Binder Residues and the Predicted Fit of a Two-Helix Minibinder on a Radical SAM Protein

The target is a radical SAM protein from Bacillaceae, and the sequence shown may be only one domain of it. Radical SAM enzymes typically use an iron-sulfur cluster and S-adenosylmethionine to start radical chemistry.

Target sequence: METYFVHDKRLGIDIPRLEYDWDSYTEKDQSAILLRWEEIRGTIPDRVKELEGKINDKLSELNEEENFEKSCTLNDEISELASCINDLWIYFRTNEELTSKPHR

The binder is a minibinder of 78 residues, and its first version serves as the initial working design.

Starting binder sequence: SKEEAIRALEARIRTPKIMADKFEEIIEEIEEEEEEEEGEEEGEEEERMIELMEAVVDILRQSAEQLEMIIERLKRLE

Co-folded model of the target and the binder:
Amino acid sequence: METYFVHDKRLGIDIPRLEYDWDSYTEKDQSAILLRWEEIRGTIPDRVKELEGKINDKLSELNEEENFEKSCTLNDEISELASCINDLWIYFRTNEELTSKPHR
Amino acid sequence: SKEEAIRALEARIRTPKIMADKFEEIIEEIEEEEEEEEGEEEGEEEERMIELMEAVVDILRQSAEQLEMIIERLKRLE
């Protein structure tokens, strides 16, 4: 299974990475890949909740911060975490076929 | 310079506002899909997702408000 997935450190989940067209995999491999991806997708809501907690903590820090540069840094971190949440929701809502993941 | 700091802040304010607007559009699209579909089930996970996205929108808007307050302090000759 590790050969079909790569860990995305930014998102905190494993993302499918297939070297060949979907149809070139055996039915056994296809079933295993789909099952694993379903397991990973099932963890996305919990991961989003974890990131929302981090954003909320950083907002609390921002509300108390008086230093201009630190305020900018906190805002940048909040924006990056929100971007991660957006990407996770795309994976969760849009169940793209594994065969349609373009290499661009 | 104080003017350069204000410009940097004004540029940074746009990011969380744009992201909040984007998230609100996604929420509205989901709610419109629910209206078109009369189904009642399968709403628990979607409702959880909507609630989480609404929380993120609120946080993004609060972040922008904090930056606006900092800008106002800088403009008042700080």

The site is almost entirely helical. One stretch of the target runs from Pro45 to Asn63 and mixes charged residues with Ile55, Leu59 and Leu62. Another runs from Phe68 to Phe92 and offers Ala82, Ile85 and Trp89 alongside polar Asn75 and Asn86. Binder helix 1 lies mostly along the second stretch, while helix 2 touches both. All structures and all effects on binding described here are computed by a prediction model; none is a laboratory measurement. Each variant is compared with the working design, which changes only when a variant is predicted to bind better.

The first variant is p.Met19Leu/p.Leu67Arg, and its predicted binding, summed up in a word, is worse. In the working design, Met19 on helix 1 sits against target Ala82 and Ser83, and Leu67 on helix 2 against target Asn75. The model no longer places the variant reliably, so no new contacts can be read. Putting a charge where Leu67 was may contribute, but the pair cannot be separated.

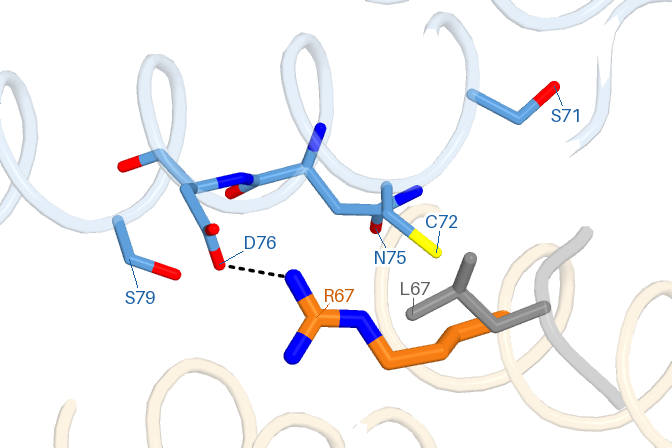
Close-up of p.Leu67Arg, with the old side chain in gray, the new one in orange and target residues Ser71, Cys72, Asn75, Asp76 and Ser79 in blue. Only one of the repeated predictions is pictured each time, with dashes for its possible hydrogen bonds; only those that persist from model to model count as bonds in the text.

With p.Thr15Asn, the predicted affinity of the binder for the target stays about where it was. Thr15, on helix 1, makes only slight contact with target Ser79, and Asn15 does the same. One small polar side chain replaces another, which probably explains the small effect.

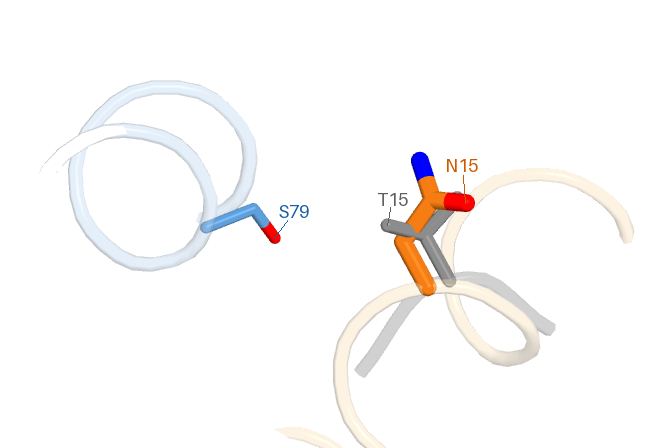
Close-up of p.Thr15Asn near target residue Ser79.

The predicted binding outcome for p.Arg12Pro/p.Ile70Val, with the working design as the point of comparison, is roughly a wash. Arg12 on helix 1 contacts target Cys72 and pairs with the opposite charge of target Asp76; Pro12 has no steady contact. On helix 2, Ile70 grazes target Phe68 and Ser71, and Val70 grazes Glu65 and Ser71. Leu67 gains contact with Ser71, while Ala5 loses Phe68. The contacts do not show why losing a salt bridge costs so little.

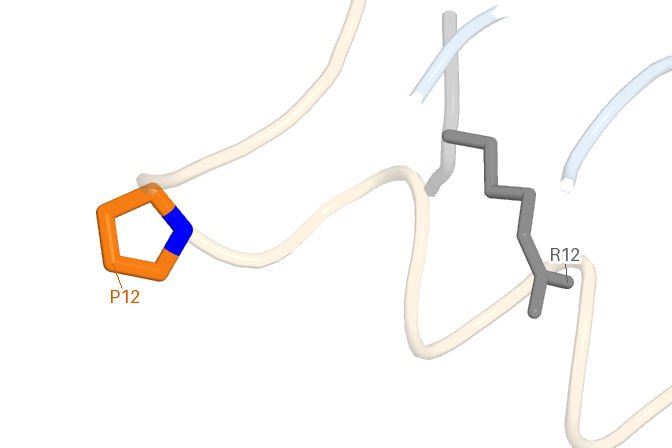
Close-up of p.Arg12Pro, with the old binder laid onto the new pose and no target residue close enough to be drawn.

Modeling suggests that, upon p.Phe23Val/p.Met49Leu, the binder loses affinity for the target. Phe23, on helix 1, rests against target Asn86, and Met49, near the start of helix 2, fills space beside target Trp89 and Phe92. The variant has no dependable predicted placement. Valine is much smaller than phenylalanine and may leave a gap, but the two mutations arrive together.

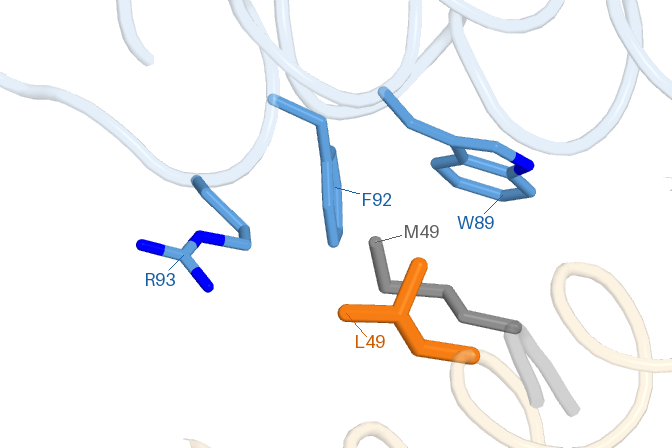
Close-up of p.Met49Leu with target residues Trp89, Phe92 and Arg93.

For p.Ile30Met/p.Arg48Glu, the call on predicted binding is flat. Ile30, late in helix 1, only grazes target Arg93, whereas Met30 reaches both Trp89 and Arg93. Arg48 on helix 2 has no steady partner, whereas Glu48 forms a salt bridge with target Lys49. The added contacts bring no clear predicted benefit, and nothing in them explains why.

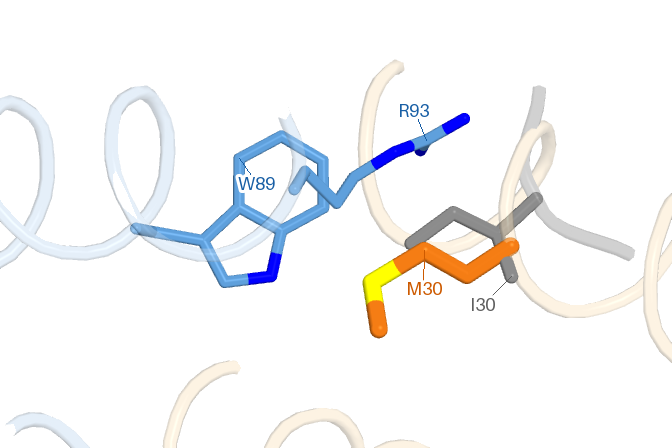
Close-up of p.Ile30Met with target residues Trp89 and Arg93.

The predicted binding outlook for p.Arg48Gln is neutral. Neither Arg48 nor Gln48 holds a steady contact with the target in this comparison. With no interaction to lose, a change from charged to neutral probably matters little.

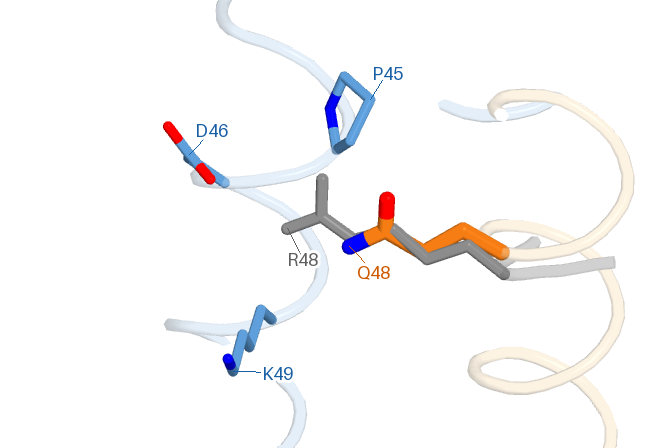
Close-up of p.Arg48Gln with target residues Pro45, Asp46 and Lys49.

In a word, the prediction for p.Pro16Lys/p.Met49Leu is worse. Pro16, on helix 1, lightly touches target Asn75 and Ser79, and Met49 again lies against Trp89 and Phe92. The model loses a reliable placement for the complex, so the new side chains cannot be assigned contacts. The long, charged Lys16 may suit its surroundings poorly, but Leu49 could share the blame.

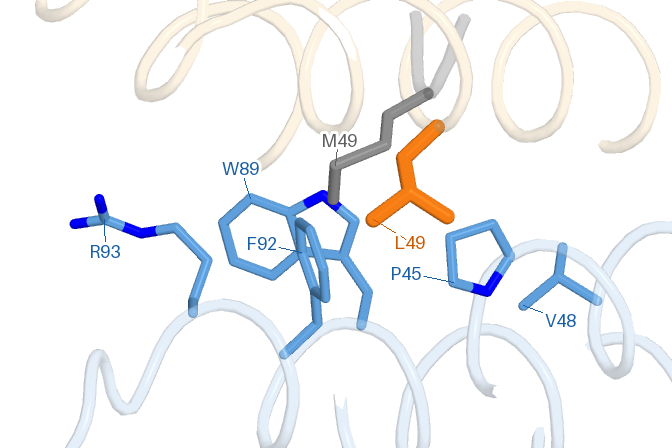
Close-up of p.Met49Leu with target residues Pro45, Val48, Trp89, Phe92 and Arg93.

With p.Ile26Tyr, the predicted affinity of the binder for the target rises by a large margin, and Tyr26 is carried forward. Ile26, in the second half of helix 1, makes only marginal contact with target Asn86. Tyr26 hydrogen-bonds to Asn86 and lies against both Asn86 and Trp89. Elsewhere, Glu45 meets target Pro45 and Glu46 forms a salt bridge with target Arg93. Tyrosine probably suits this spot because it is both aromatic and polar, matching a tryptophan next to an asparagine.

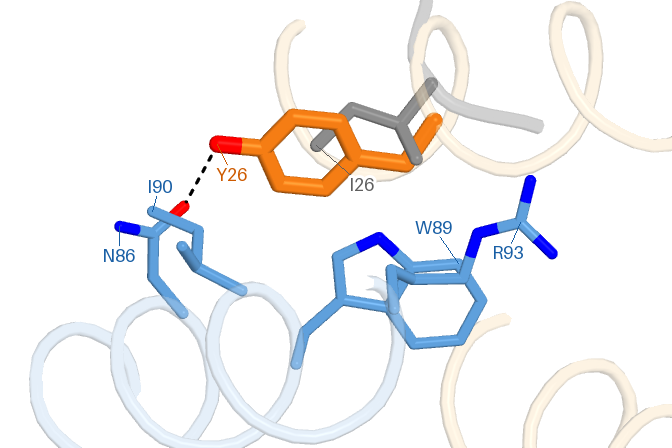
Close-up of p.Ile26Tyr with target residues Asn86, Trp89, Ile90 and Arg93.

Measured against the new working design, the predicted binding outcome for p.Tyr26Trp is a large loss. Trp26 keeps a hydrogen bond to target Asn86 and contact with Trp89, but it trades packing against Asn86 for contact with Ile90. Met19 also picks up target Ser79. The larger side chain may fit less well, though the contacts alone do not account for so large a drop.

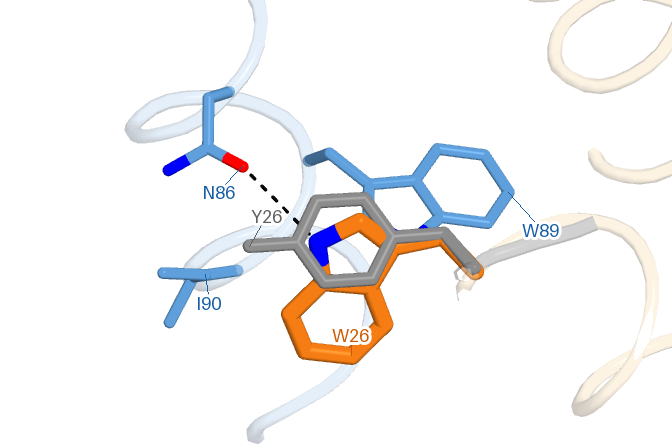
Close-up of p.Tyr26Trp with target residues Asn86, Trp89 and Ile90.

Modeling suggests that, upon p.Ile30Glu, the binder roughly retains its affinity for the target. Ile30 now lies against target Trp89 and Arg93. Glu30 stays against Trp89 and forms a salt bridge with Arg93, while the one between Glu46 and Arg93 disappears. One acidic partner for Arg93 may simply be replacing another.

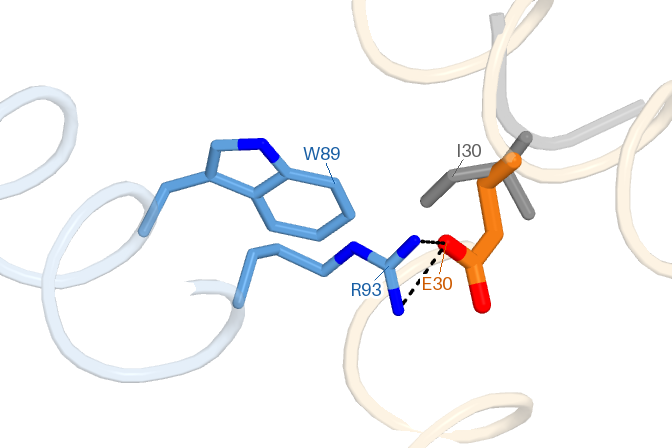
Close-up of p.Ile30Glu with target residues Trp89 and Arg93.

For p.Leu9Phe/p.Met19Ala, the call is that predicted binding goes down. Leu9, near the start of helix 1, and its replacement Phe9 both cover target Phe68 and Cys72. Met19 rests on target Ala82, which the short Ala19 only grazes. Thr15, Met53 and Leu74 gain contacts with Ser79, Ile85 and Phe68, respectively, but Ala5 loses Phe68, Ala55 loses Glu52, and Ser63 loses its hydrogen bond to Asn75. The reduced nonpolar surface at position 19 is a plausible cause, not an isolated one.

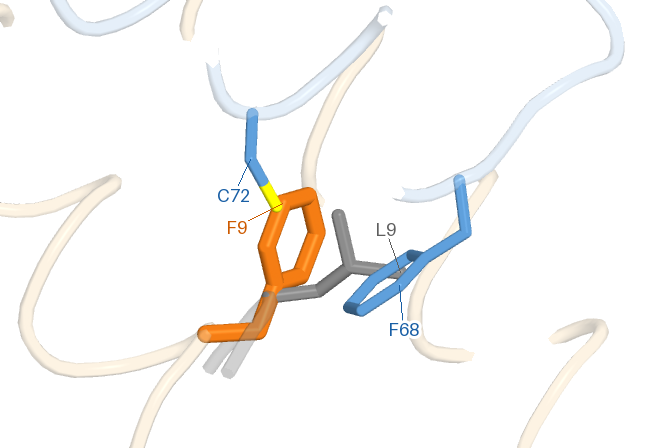
Close-up of p.Leu9Phe with target residues Phe68 and Cys72.

The predicted binding outlook for p.Ala5Val is neutral. Ala5, at the beginning of helix 1, lies against target Phe68, and so does Val5. Leu52 gains Pro45 and Leu74 gains Phe68, while Leu9 loses Phe68. Both residues are small and nonpolar, so a similar result is unsurprising.

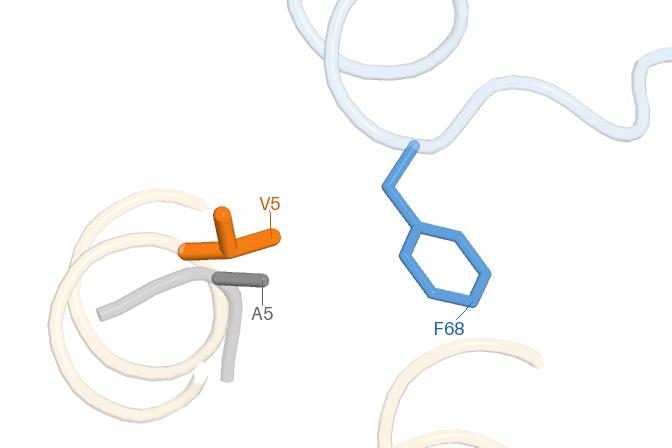
Close-up of p.Ala5Val with target residue Phe68.

Summed up in a word, p.Glu33Gln/p.Leu60Met is predicted to be worse. Glu33, near the end of helix 1, forms a salt bridge with target Arg93, while uncharged Gln33 only grazes it. On helix 2, Leu60 covers target Ala82, and Met60 covers Ala82 and Ile78. The lost charge pairing may matter more than the added packing, but no variant tests either mutation alone.

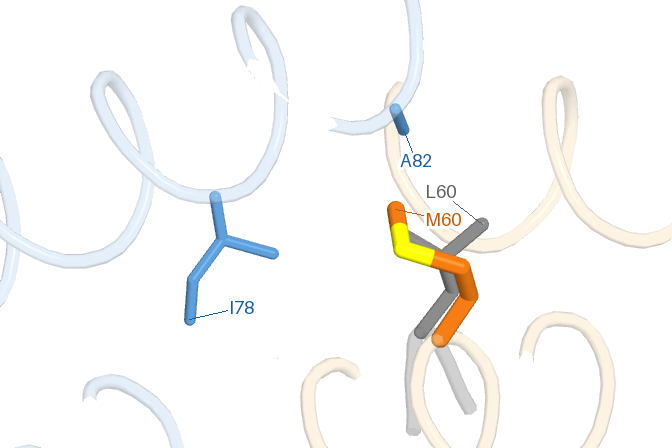
Close-up of p.Leu60Met with target residues Ile78 and Ala82.

With p.Ala5Arg/p.Pro16Asp, the predicted affinity of the binder for the target rises plainly, and both mutations join Tyr26 in the working design. Arg5 keeps the contact with target Phe68 that Ala5 makes. Pro16 only grazes target Asn75 and Ser79, whereas Asp16 hydrogen-bonds to Asn75. Arg12 also gains Asn75, although Leu9 loses Cys72, and Ile30 and Glu46 lose their contacts with Arg93. A polar side chain facing a polar asparagine is a reasonable explanation, but the share owed to Arg5 is unknown.

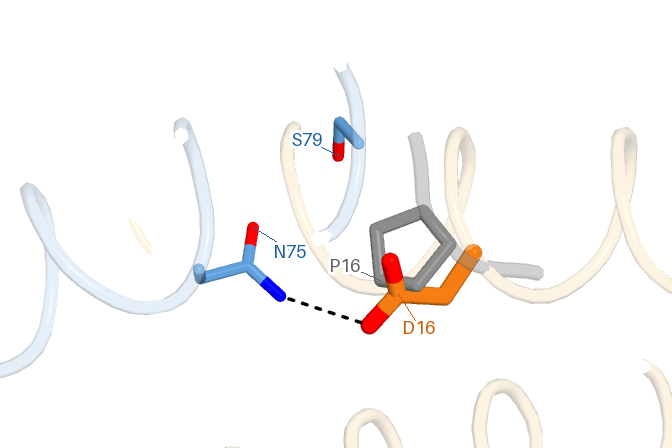
Close-up of p.Pro16Asp with target residues Asn75 and Ser79.

Compared with this updated working design, the predicted binding outcome for p.Ser63Ala is close to a wash. Ser63, midway along helix 2, hydrogen-bonds to target Asn75. Ala63 cannot do so through its side chain and only grazes Leu59, Leu62, Asn75 and Ile78. Glu46 regains its salt bridge with Arg93, while Arg12 loses Asn75 and Arg48 loses Pro45. The regained salt bridge may offset some of the loss.

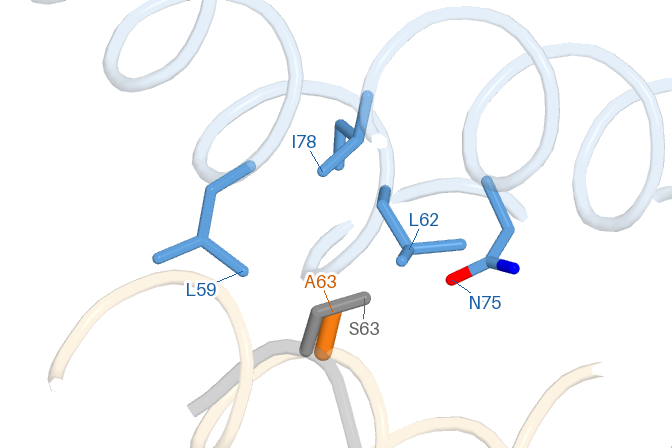
Close-up of p.Ser63Ala with target residues Leu59, Leu62, Asn75 and Ile78.

Modeling suggests that, upon p.Met49Leu/p.Gln66Lys, the binder roughly retains its affinity for the target. Met49 now touches target Pro45, Trp89 and Phe92; Leu49 keeps all three and adds Val48. Farther along helix 2, Gln66 and Lys66 both cover Leu62 and Asn63, and Lys66 adds hydrogen bonds to the backbone of Asn63 and Glu65. Asp16 gains a hydrogen bond to Ser79, and Glu46 a salt bridge with Arg93. Leucine and methionine are both nonpolar, which may be why position 49 accepts the change here.

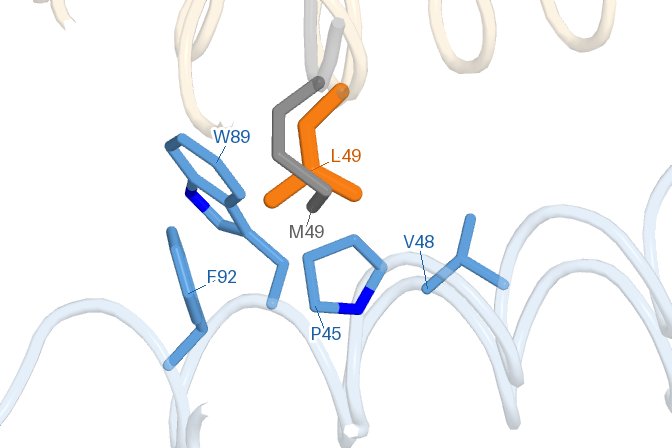
Close-up of p.Met49Leu with target residues Pro45, Val48, Trp89 and Phe92.

For p.Glu45Asp/p.Arg48Gln, the call on predicted binding is flat. Glu45, at the start of helix 2, grazes target Pro45 and Phe92, and Asp45 contacts both more firmly. Arg48 now lies against Pro45 and Asp46 and forms a salt bridge with Asp46; Gln48 only grazes Pro45, Asp46 and Lys49. The firmer contact at position 45 may compensate for the lost charge pairing.

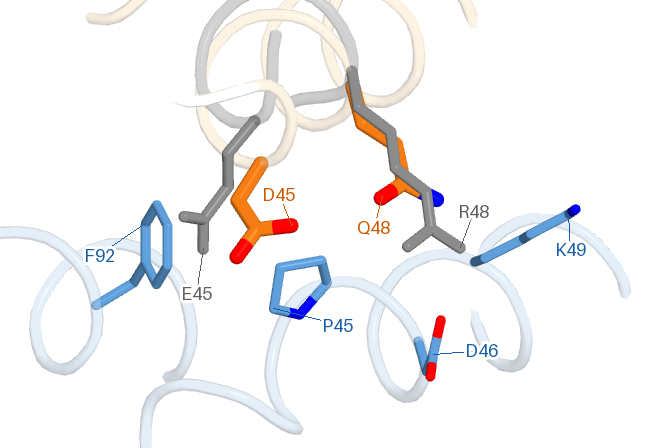
Close-up of p.Glu45Asp and p.Arg48Gln with target residues Pro45, Asp46, Lys49 and Phe92.

The predicted binding outlook for p.Met49Phe/p.Leu52Asp is strongly negative. Met49 lies against target Pro45, Trp89 and Phe92, and Leu52, one helical turn on, covers Val48 and Lys49. The model finds no reliable placement for the variant. A negative charge in place of nonpolar Leu52 is a likely problem beside Val48, but the effect of Phe49 cannot be separated from it.

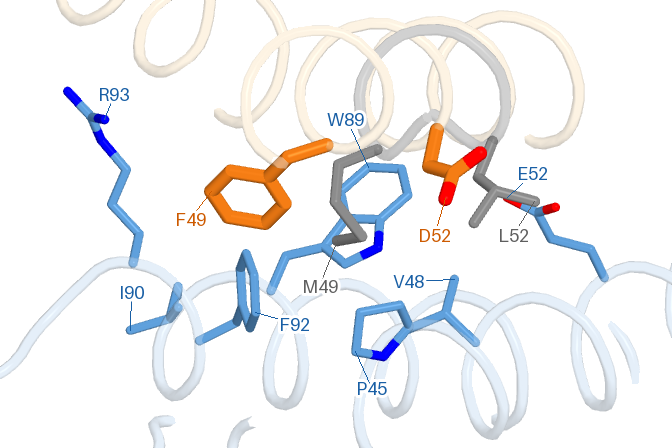
Close-up of p.Met49Phe and p.Leu52Asp with target residues Pro45, Val48, Glu52, Trp89, Ile90, Phe92 and Arg93.

The best design overall is therefore the working design that carries p.Ala5Arg, p.Pro16Asp and p.Ile26Tyr. It is predicted to bind far better than the starting binder, and its interface is modeled with confidence.

Final binder sequence: SKEERIRALEARIRTDKIMADKFEEYIEEIEEEEEEEEGEEEGEEEERMIELMEAVVDILRQSAEQLEMIIERLKRLE

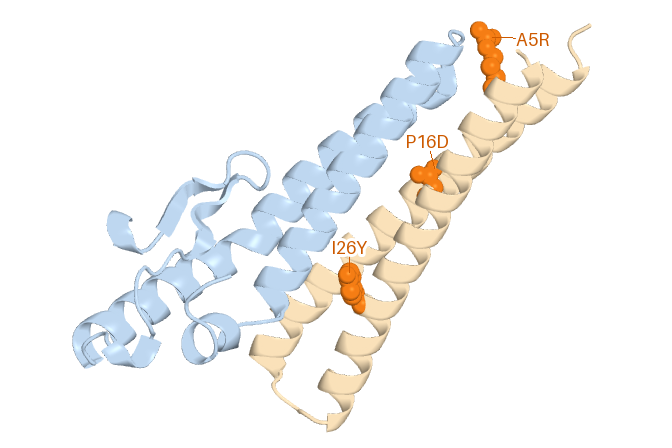
The whole final complex, with the target in pale blue, the binder in pale orange and the side chains that differ from the start shown as orange spheres.

Taken together, the predictions favor a binder that combines a nonpolar core with a few well-placed polar contacts. The clearest lesson is at position 26, where each change is tested alone: tyrosine, facing target Asn86 and Trp89, is strongly preferred over both isoleucine and tryptophan. At position 16, the predictions favor aspartate facing Asn75, although it arrives with Arg5; lysine there appears only in a losing pair. Position 5 accepts alanine or valine against Phe68, and arginine is compatible with the best result.

The nonpolar core includes Met19 and Leu60 over Ala82, Phe23 near Ile85 and Asn86, and Met49, Leu52 and Met53 around Val48, Trp89 and Phe92. Keeping these side chains nonpolar and well sized is the safer choice. Both replacements of Met19 occur in losing pairs, as does the single replacement of Phe23, so their individual effects remain uncertain. Leucine at position 49 loses in two pairs but holds level in a third, made in the improved design, so its effect seems to depend on context. Charge at position 52 is best avoided, with the caution that aspartate is tested only alongside Phe49.

Other positions look more forgiving. Position 30 tolerates methionine, tested in a pair, and glutamate; position 48 tolerates glutamine; and positions 15 and 63 accept asparagine and alanine. An acidic residue near Arg93 is a sensible feature to keep, though the loss seen with Gln33 is shared with Met60. More contacts do not guarantee a better prediction: the gains that stand out come with a side chain whose size and polarity both match the target residues it faces.